# Nanobody mutations against a bacterial AAA domain-containing protein

A phenylalanine on one of the target's helices is the landmark of this site, with side chains from all three CDR loops of the starting nanobody gathered around it. The target is a bacterial AAA domain-containing protein, possibly just one domain of it. All structures and binding effects here are computed, and none has been measured.

Target sequence: MGAGKSTKSKEIAVNKNAVLLSEDEWLSSLYPNQIESFEDYLKFSAQIKPLVKKHVQNILSVGTDVVMDFPANTQGQRKWFLELVLDVNSSHQLIYLNLTNE

Starting nanobody: QVQLVESGGGLVQPGGSLRLSCAASRSIFDAYDMGWYRQAPGKERESVASHFLSGRIIYADSVKGRFTISRDNAKNTVYLQMNSLKPEDTAVYYCTTADTDRAKISWGQGTQVTVSS

Co-folded model of the target and the binder:
Amino acid sequence: MGAGKSTKSKEIAVNKNAVLLSEDEWLSSLYPNQIESFEDYLKFSAQIKPLVKKHVQNILSVGTDVVMDFPANTQGQRKWFLELVLDVNSSHQLIYLNLTNE
Amino acid sequence: QVQLVESGGGLVQPGGSLRLSCAASRSIFDAYDMGWYRQAPGKERESVASHFLSGRIIYADSVKGRFTISRDNAKNTVYLQMNSLKPEDTAVYYCTTADTDRAKISWGQGTQVTVSS
Repeated sequence: MGAGKSTKSKEIAVNKNAVLLSEDEWLSSLYPNQIESFEDYLKFSAQIKPLVKKHVQNILSVGTDVVMDFPANTQGQRKWFLELVLDVNSSHQLIYLNLTNE
Repeated sequence: QVQLVESGGGLVQPGGSLRLSCAASRSIFDAYDMGWYRQAPGKERESVASHFLSGRIIYADSVKGRFTISRDNAKNTVYLQMNSLKPEDTAVYYCTTADTDRAKISWGQGTQVTVSS
């Protein structure tokens, strides 16, 4: 049934013994009550991306799978995920979810 | 170029209601967060309501409880239901999308909402 993307991401992370990274968790923890507009979201999303990238690459490099609960519905969003993996020369999985409309 | 087509604006008495519509192509509707901004005369544009693809919804404090944003996936349309309208709500209302790849907000042409006795 309609479990949300974040619920599904948590299930996958547990089942695969993977590290889960959540955009909402990072943004709400780092910028509490500061995201009130698309300008805020775009600004803060851009600020965390370099740090998230390094963190994911480090996790993959030590042999652990990663599930990313981040936007993945556009080619550009998915390209960013591909770039994370290509820079690390790793065979471990980076997992992300597209949402489909019902 | 992102195409967003707003409709539903008009003149209404205080306390009245209007529903704004924003139609987008399926590729835009499926791919981007969508929302509404407004710009009153002599003021900067401000966020009114944001509907994230995740399902998260954010409202400006000034409209909470009076405005509701929703999506109709079959029509590729986002709505803004505006109830209990006040003169302070008078503005041009813009449908918007957020593109995190380009760190860019795209704007529709705008629709005028005027709340006046």

Residues are numbered sequentially along each chain, without an antibody numbering scheme. Every mutation is in the binder, and each design is made from and compared with the running best, initially the starting nanobody.

## F29N, R56N and K104I

Binder Phe29 in CDR1 grazes target Asn101, Arg56 in CDR2 has no steady partner, and Lys104 in CDR3 brushes target Leu42. What happens when all three change?

Result: The modelled interface deteriorates sharply, and the binder cannot be placed reliably. Such faint contacts do not explain the loss, and no single mutation can be blamed.

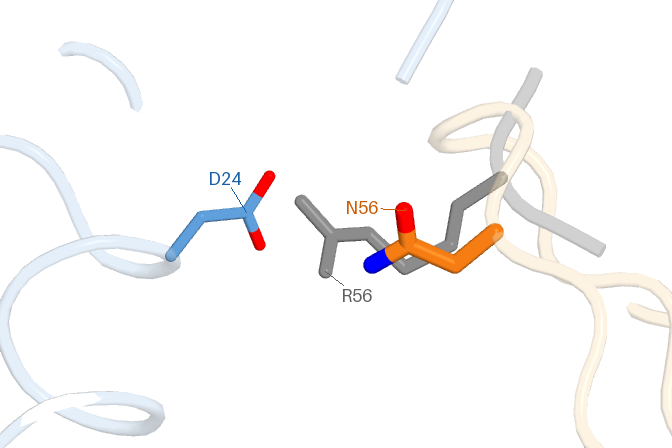
R56N near target Asp24, with the old side chain gray, the new one orange and target residues blue. The close-ups each come from a single predicted structure, whose polar contacts are dashed; the text goes by what most predictions agree on, which may be fewer bonds.

## A98S

Binder Ala98 in CDR3 rests against target Phe38 and Leu42. How does an added hydroxyl fare there?

Result: The modelled interface is about as good as before. Serine keeps both contacts, probably because it is nearly as small, and binder Asp101 gains a salt bridge to target Lys49. The mutation is not kept.

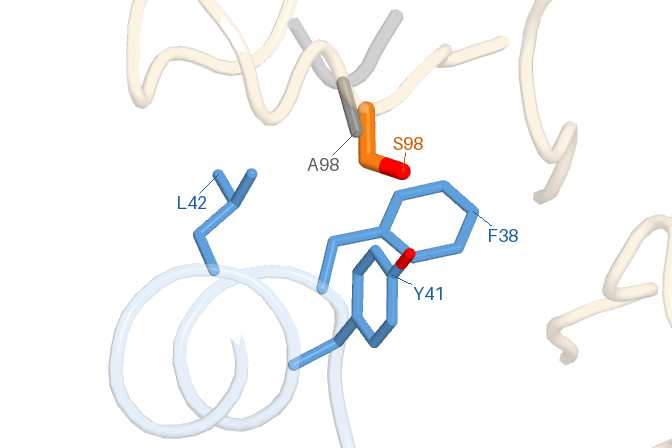
A98S beside target Phe38, Tyr41 and Leu42.

## G35Y

Binder Gly35 in CDR1 makes only glancing contact with target Phe38. What does an aromatic ring do here?

Result: G35Y is predicted to destabilize the complex severely, leaving no dependable pose. There is probably no room for tyrosine so close to the target's ring.

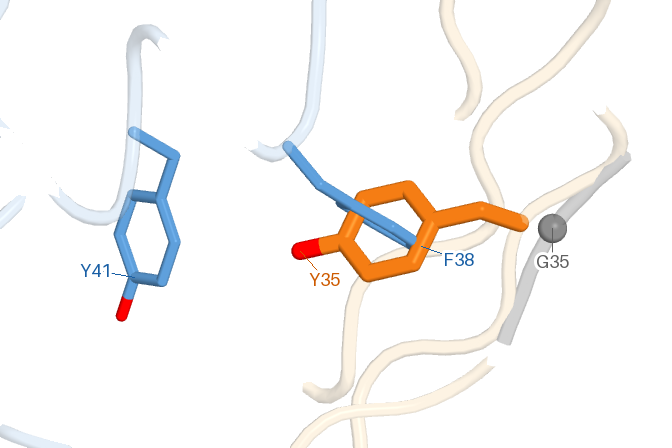
G35Y, laid onto the earlier design's pose, with target Phe38 and Tyr41.

## D30S, K104Y and I105K

Binder Asp30 in CDR1 hydrogen-bonds to target Asn101. In CDR3, Lys104 skims target Leu42, while Ile105 packs against target Phe38, Glu39 and Leu42. How does this combination compare?

Result: It is far inferior by the score, and its placement is uncertain. Putting a charge against a largely nonpolar patch at binder position 105 may be costly, but that mutation is not isolated.

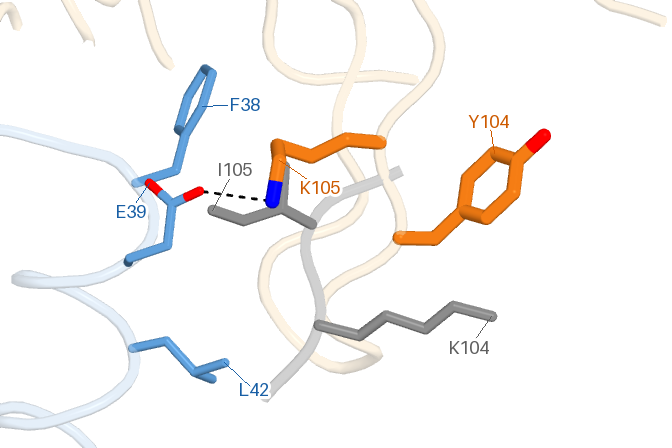
I105K and K104Y with target Phe38, Glu39 and Leu42.

## D30G, T96I and T100K

Besides Asp30, this design replaces two CDR3 threonines. Thr96 touches target Phe38, and Thr100 lies against target Tyr41 and Leu42 while hydrogen-bonding to target Gln77. What is the effect?

Result: The modelled interface deteriorates greatly, with no trustworthy binding geometry. Larger side chains may crowd the helix, though glycine could also loosen CDR1.

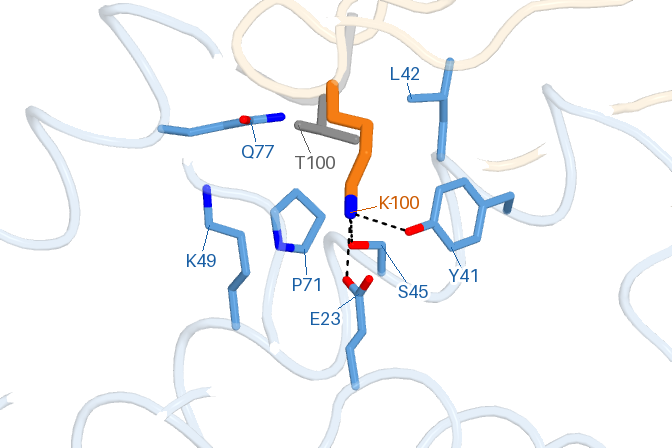
T100K among target residues including Tyr41, Leu42 and Gln77.

## R56F

Binder Arg56 in CDR2 has no consistent contact with the target. Does exchanging its charge for a ring matter?

Result: Predicted stability hardly moves. Phenylalanine finds no lasting partner either, although binder Ser54 now touches target Met1. The starting nanobody remains the running best.

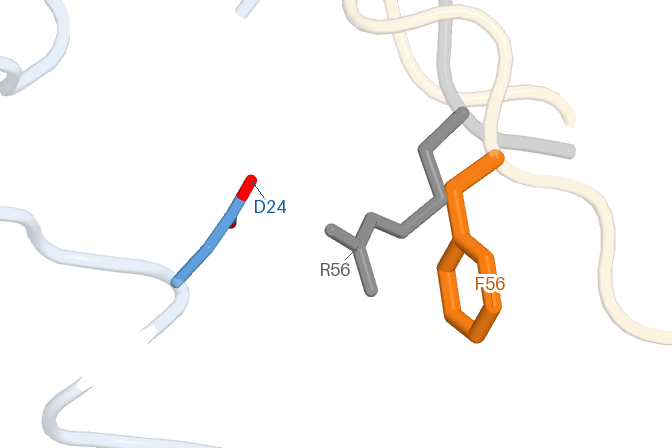
R56F near target Asp24.

## T97F

Binder Thr97 in CDR3 only grazes target Phe38. What follows from a much larger side chain?

Result: The modelled interface improves, and T97F enters the running best. Phe97 still scarcely reaches target Phe38, and binder Asp101 loses its contacts with target Gly76 and Gln77. The contacts do not explain the gain, which might come from better support of the loop.

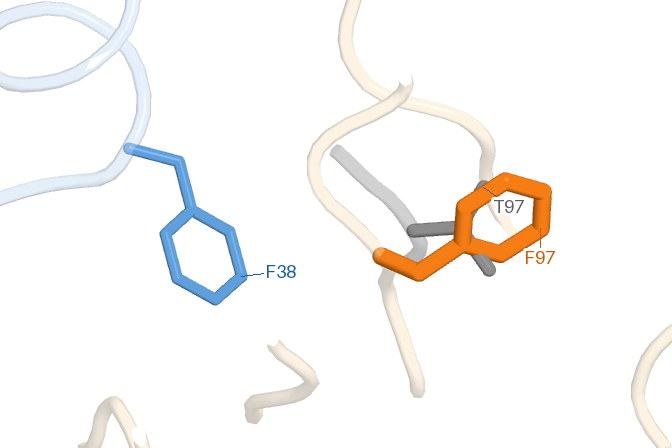
T97F with target Phe38.

## S54T, G55H and T96M

In CDR2, binder Ser54 makes backbone-to-backbone hydrogen bonds with target Met1 and Gly2, and Gly55 does so with target Met1. Thr96 sits against target Phe38. How do larger residues fare?

Result: Together they are predicted to destabilize the complex heavily, and no convincing pose emerges. The CDR2 turn may need glycine's backbone freedom, or methionine may crowd target Phe38.

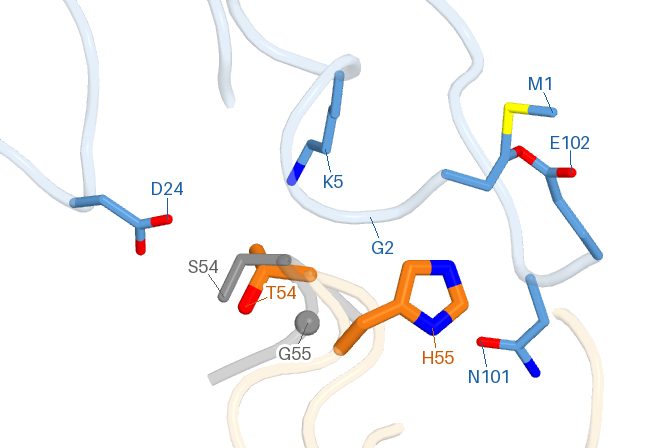
S54T and G55H with target residues including Met1, Gly2 and Asp24.

## K104R

Binder Lys104 lies at the fringe of target Leu42. Does a different positive side chain change anything?

Result: The design is level with the running best by the score and is not adopted. Arginine stays just as peripheral. Elsewhere, binder Ala31 gains contact with target Asn73, while binder Ile58 loses target Ile35.

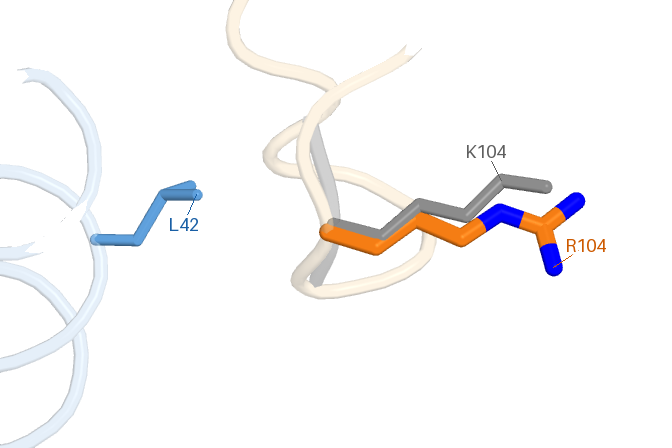
K104R with target Leu42.

## D33P

Binder Asp33 in CDR1 packs against target Phe38. What does proline do in its place?

Result: D33P is predicted to stabilize the complex and is carried forward. Proline touches both Phe38 and Tyr41 of the target, and its compact, nonpolar ring probably suits them better than a carboxylate. Binder Tyr37 also gains packing on target Phe38, and Ser54 now touches and hydrogen-bonds to target Asp24, while Thr100 loses its bond to target Gln77.

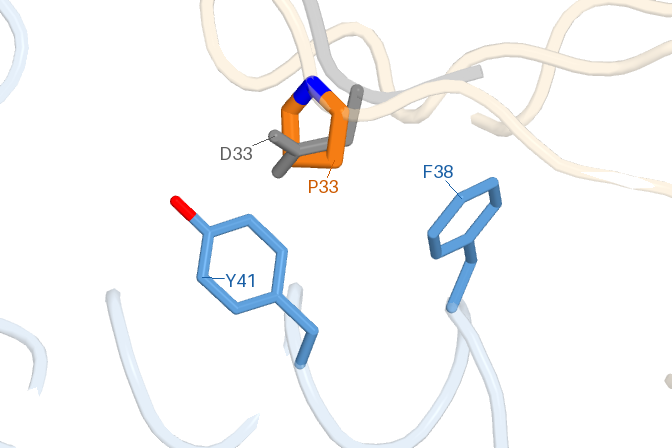
D33P against target Phe38 and Tyr41.

## D30I, M34L and F52H

Binder Asp30 now hydrogen-bonds through its backbone to target Asn73. Met34 in CDR1 brushes target Phe38, and Phe52 in CDR2 packs against target Phe38 and Tyr41. How does the trio compare?

Result: The design is superior by the score, and all three mutations join the running best. Ile30 keeps the backbone bond and adds packing on target Asn73, Leu34 stays marginal, and His52 retains both aromatic partners. The added packing may help, but the credit cannot be divided.

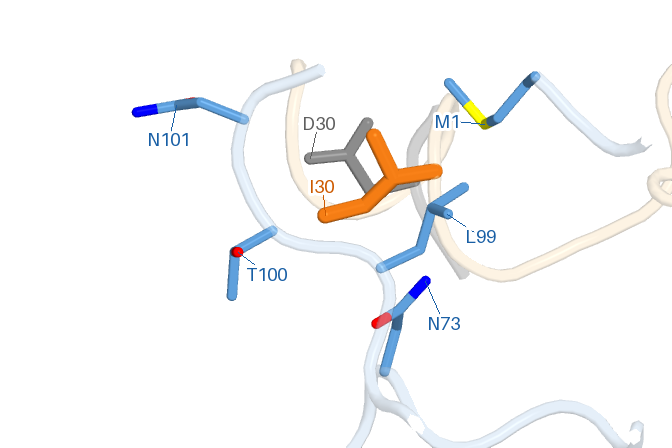
D30I with target residues including Asn73, Leu99 and Asn101.

## H52K

Binder His52 lies against target Phe38 and Tyr41, with acidic target residues nearby. What happens with lysine?

Result: The modelled interface deteriorates, so histidine stays. Lysine forms salt bridges with target Glu23 and Asp24 and still touches Tyr41, but it loses Phe38. Ring packing appears to be worth more here than the new charge pairs.

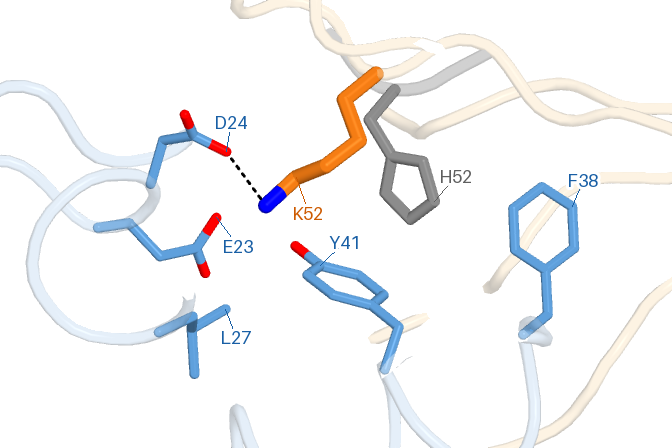
H52K with target residues including Glu23, Asp24, Phe38 and Tyr41.

## D99E

Binder Asp99 in CDR3 has only a faint contact with target Leu42. Does one extra methylene matter?

Result: The mutation is predicted to destabilize the complex. Glutamate remains marginal, but binder Ala98 loses target Tyr41, even as Asp101 gains target Gln77 and Ile105 gains target Leu42. A shift in the loop is possible, though the contacts give no clear cause.

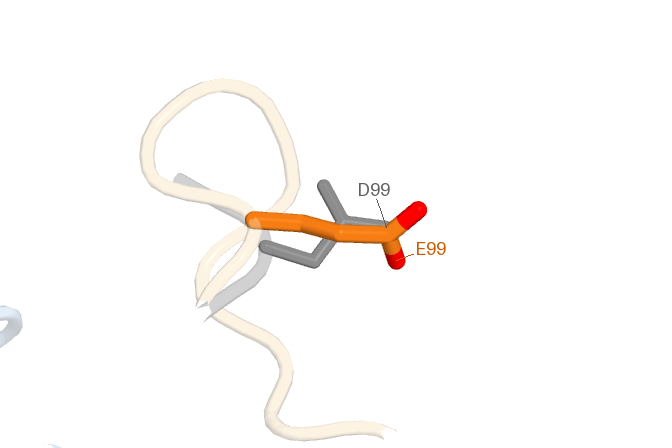
D99E, with no target residue close enough to be drawn.

## A103N

Binder Ala103 in CDR3 just skims target Leu42. How does a polar amide compare?

Result: The modelled interface is essentially unchanged, and the mutation is left out. Asparagine engages the target no more than alanine does, which suggests a tolerant edge position.

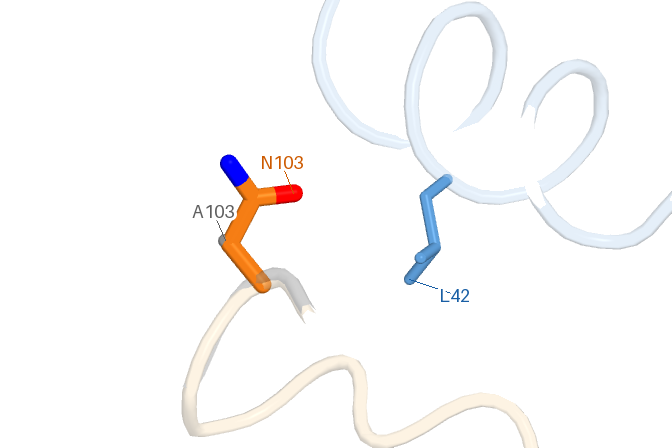
A103N near target Leu42.

## F29I, R56Y and A98V

Binder Phe29 has no steady partner at this stage, Arg56 forms a salt bridge with target Asp24, and Ala98 packs against target Phe38, Tyr41 and Leu42. What do these replacements do?

Result: The design is far inferior by the score. Ile29 makes no steady contact, Tyr56 hardly reaches target Asp24, and Val98 keeps all three partners. Binder Ser54 loses packing on target Asp24, and Thr100 on target Leu42. The missing salt bridge or valine's bulk could contribute, but neither is tested alone.

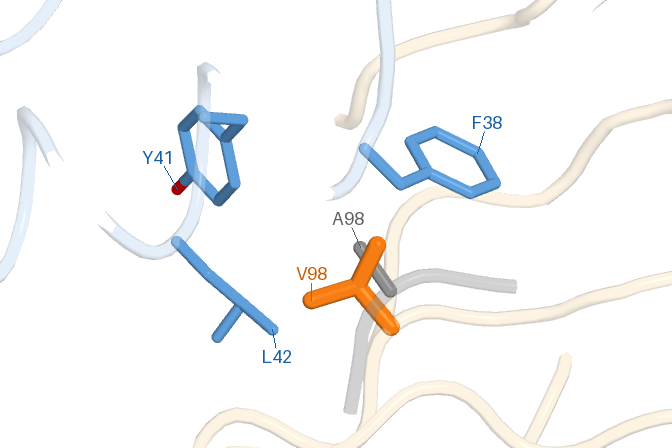
A98V against target Phe38, Tyr41 and Leu42.

## K104R in the newer background

Binder Lys104 still only brushes target Leu42. How does arginine fare now that CDR1 and CDR2 have changed?

Result: Again there is no appreciable difference in predicted stability. Arginine is equally remote from the target, and lysine stays.

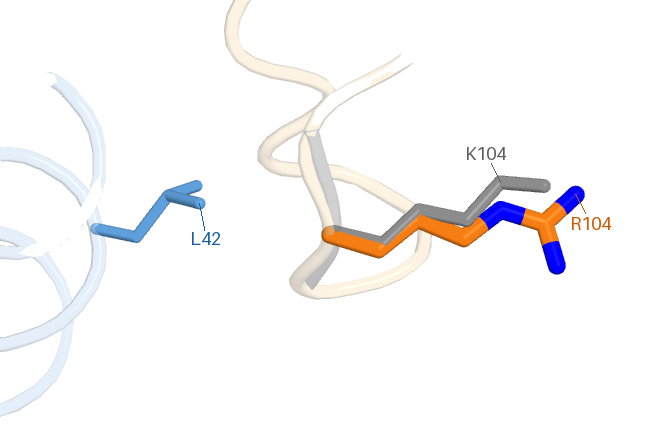
K104R near target Leu42.

## P33F

Binder Pro33 nestles against target Phe38 and Tyr41. What happens when it becomes aromatic too?

Result: The modelled interface deteriorates drastically, and the pose becomes unreliable. Phenylalanine is probably too large for this space, and it also gives up proline's restraint on the backbone.

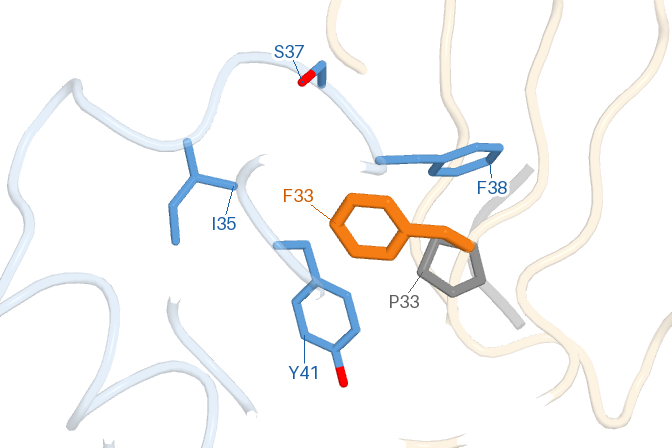
P33F with target Ile35, Ser37, Phe38 and Tyr41.

## I30V

Binder Ile30 packs against target Asn73 and hydrogen-bonds to it through the backbone. Does a shorter branched side chain make a difference?

Result: The two designs are about equal by the score. Valine preserves both interactions and also touches target Leu99, so either residue seems to fit. Isoleucine is retained.

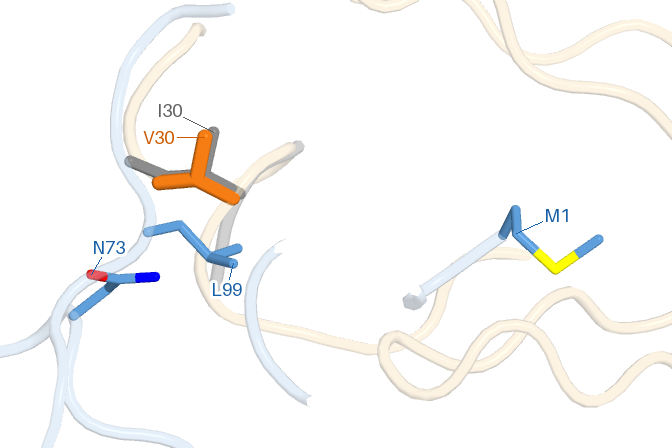
I30V with target Met1, Asn73 and Leu99.

## The overall best design

The best design carries D30I, D33P, M34L, F52H and T97F. It is far superior to the starting nanobody by the score, and its interface is predicted with confidence.

Final nanobody: QVQLVESGGGLVQPGGSLRLSCAASRSIFIAYPLGWYRQAPGKERESVASHHLSGRIIYADSVKGRFTISRDNAKNTVYLQMNSLKPEDTAVYYCTFADTDRAKISWGQGTQVTVSS

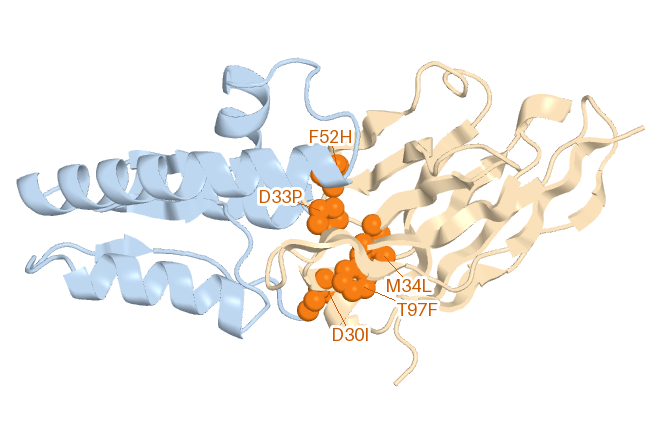
The final complex, with the target pale blue, the binder pale orange and side chains that differ from the start as orange spheres.

## What this target wants from a binder

The predictions favor a close fit around target Phe38, Tyr41 and Leu42. The binder supplies compact side chains at Pro33, Ser50, Thr96, Ala98 and Thr100, a ring at position 52, and a nonpolar Ile105. Serine is tolerated at position 98. Phenylalanine is favored at 97 despite little direct contact.

Polar contacts surround this core in the model. Framework Tyr37 hydrogen-bonds to target Glu39 and the backbone of Phe38, Ser54 and Arg56 engage target Asp24, and binder Asp101 bonds to target Thr74. Binder position 30 meets target Asn73 equally well with isoleucine or valine, and edge positions 103 and 104 accept modest changes.

The predictions disfavor large aromatic residues at binder positions 33 and 35, lysine in place of the ring at 52, and glutamate for Asp99. Larger residues at 54, 55, 96, 98 and 100, and a charge at 105, also call for caution, although they fare badly only in combinations that leave their separate effects unknown.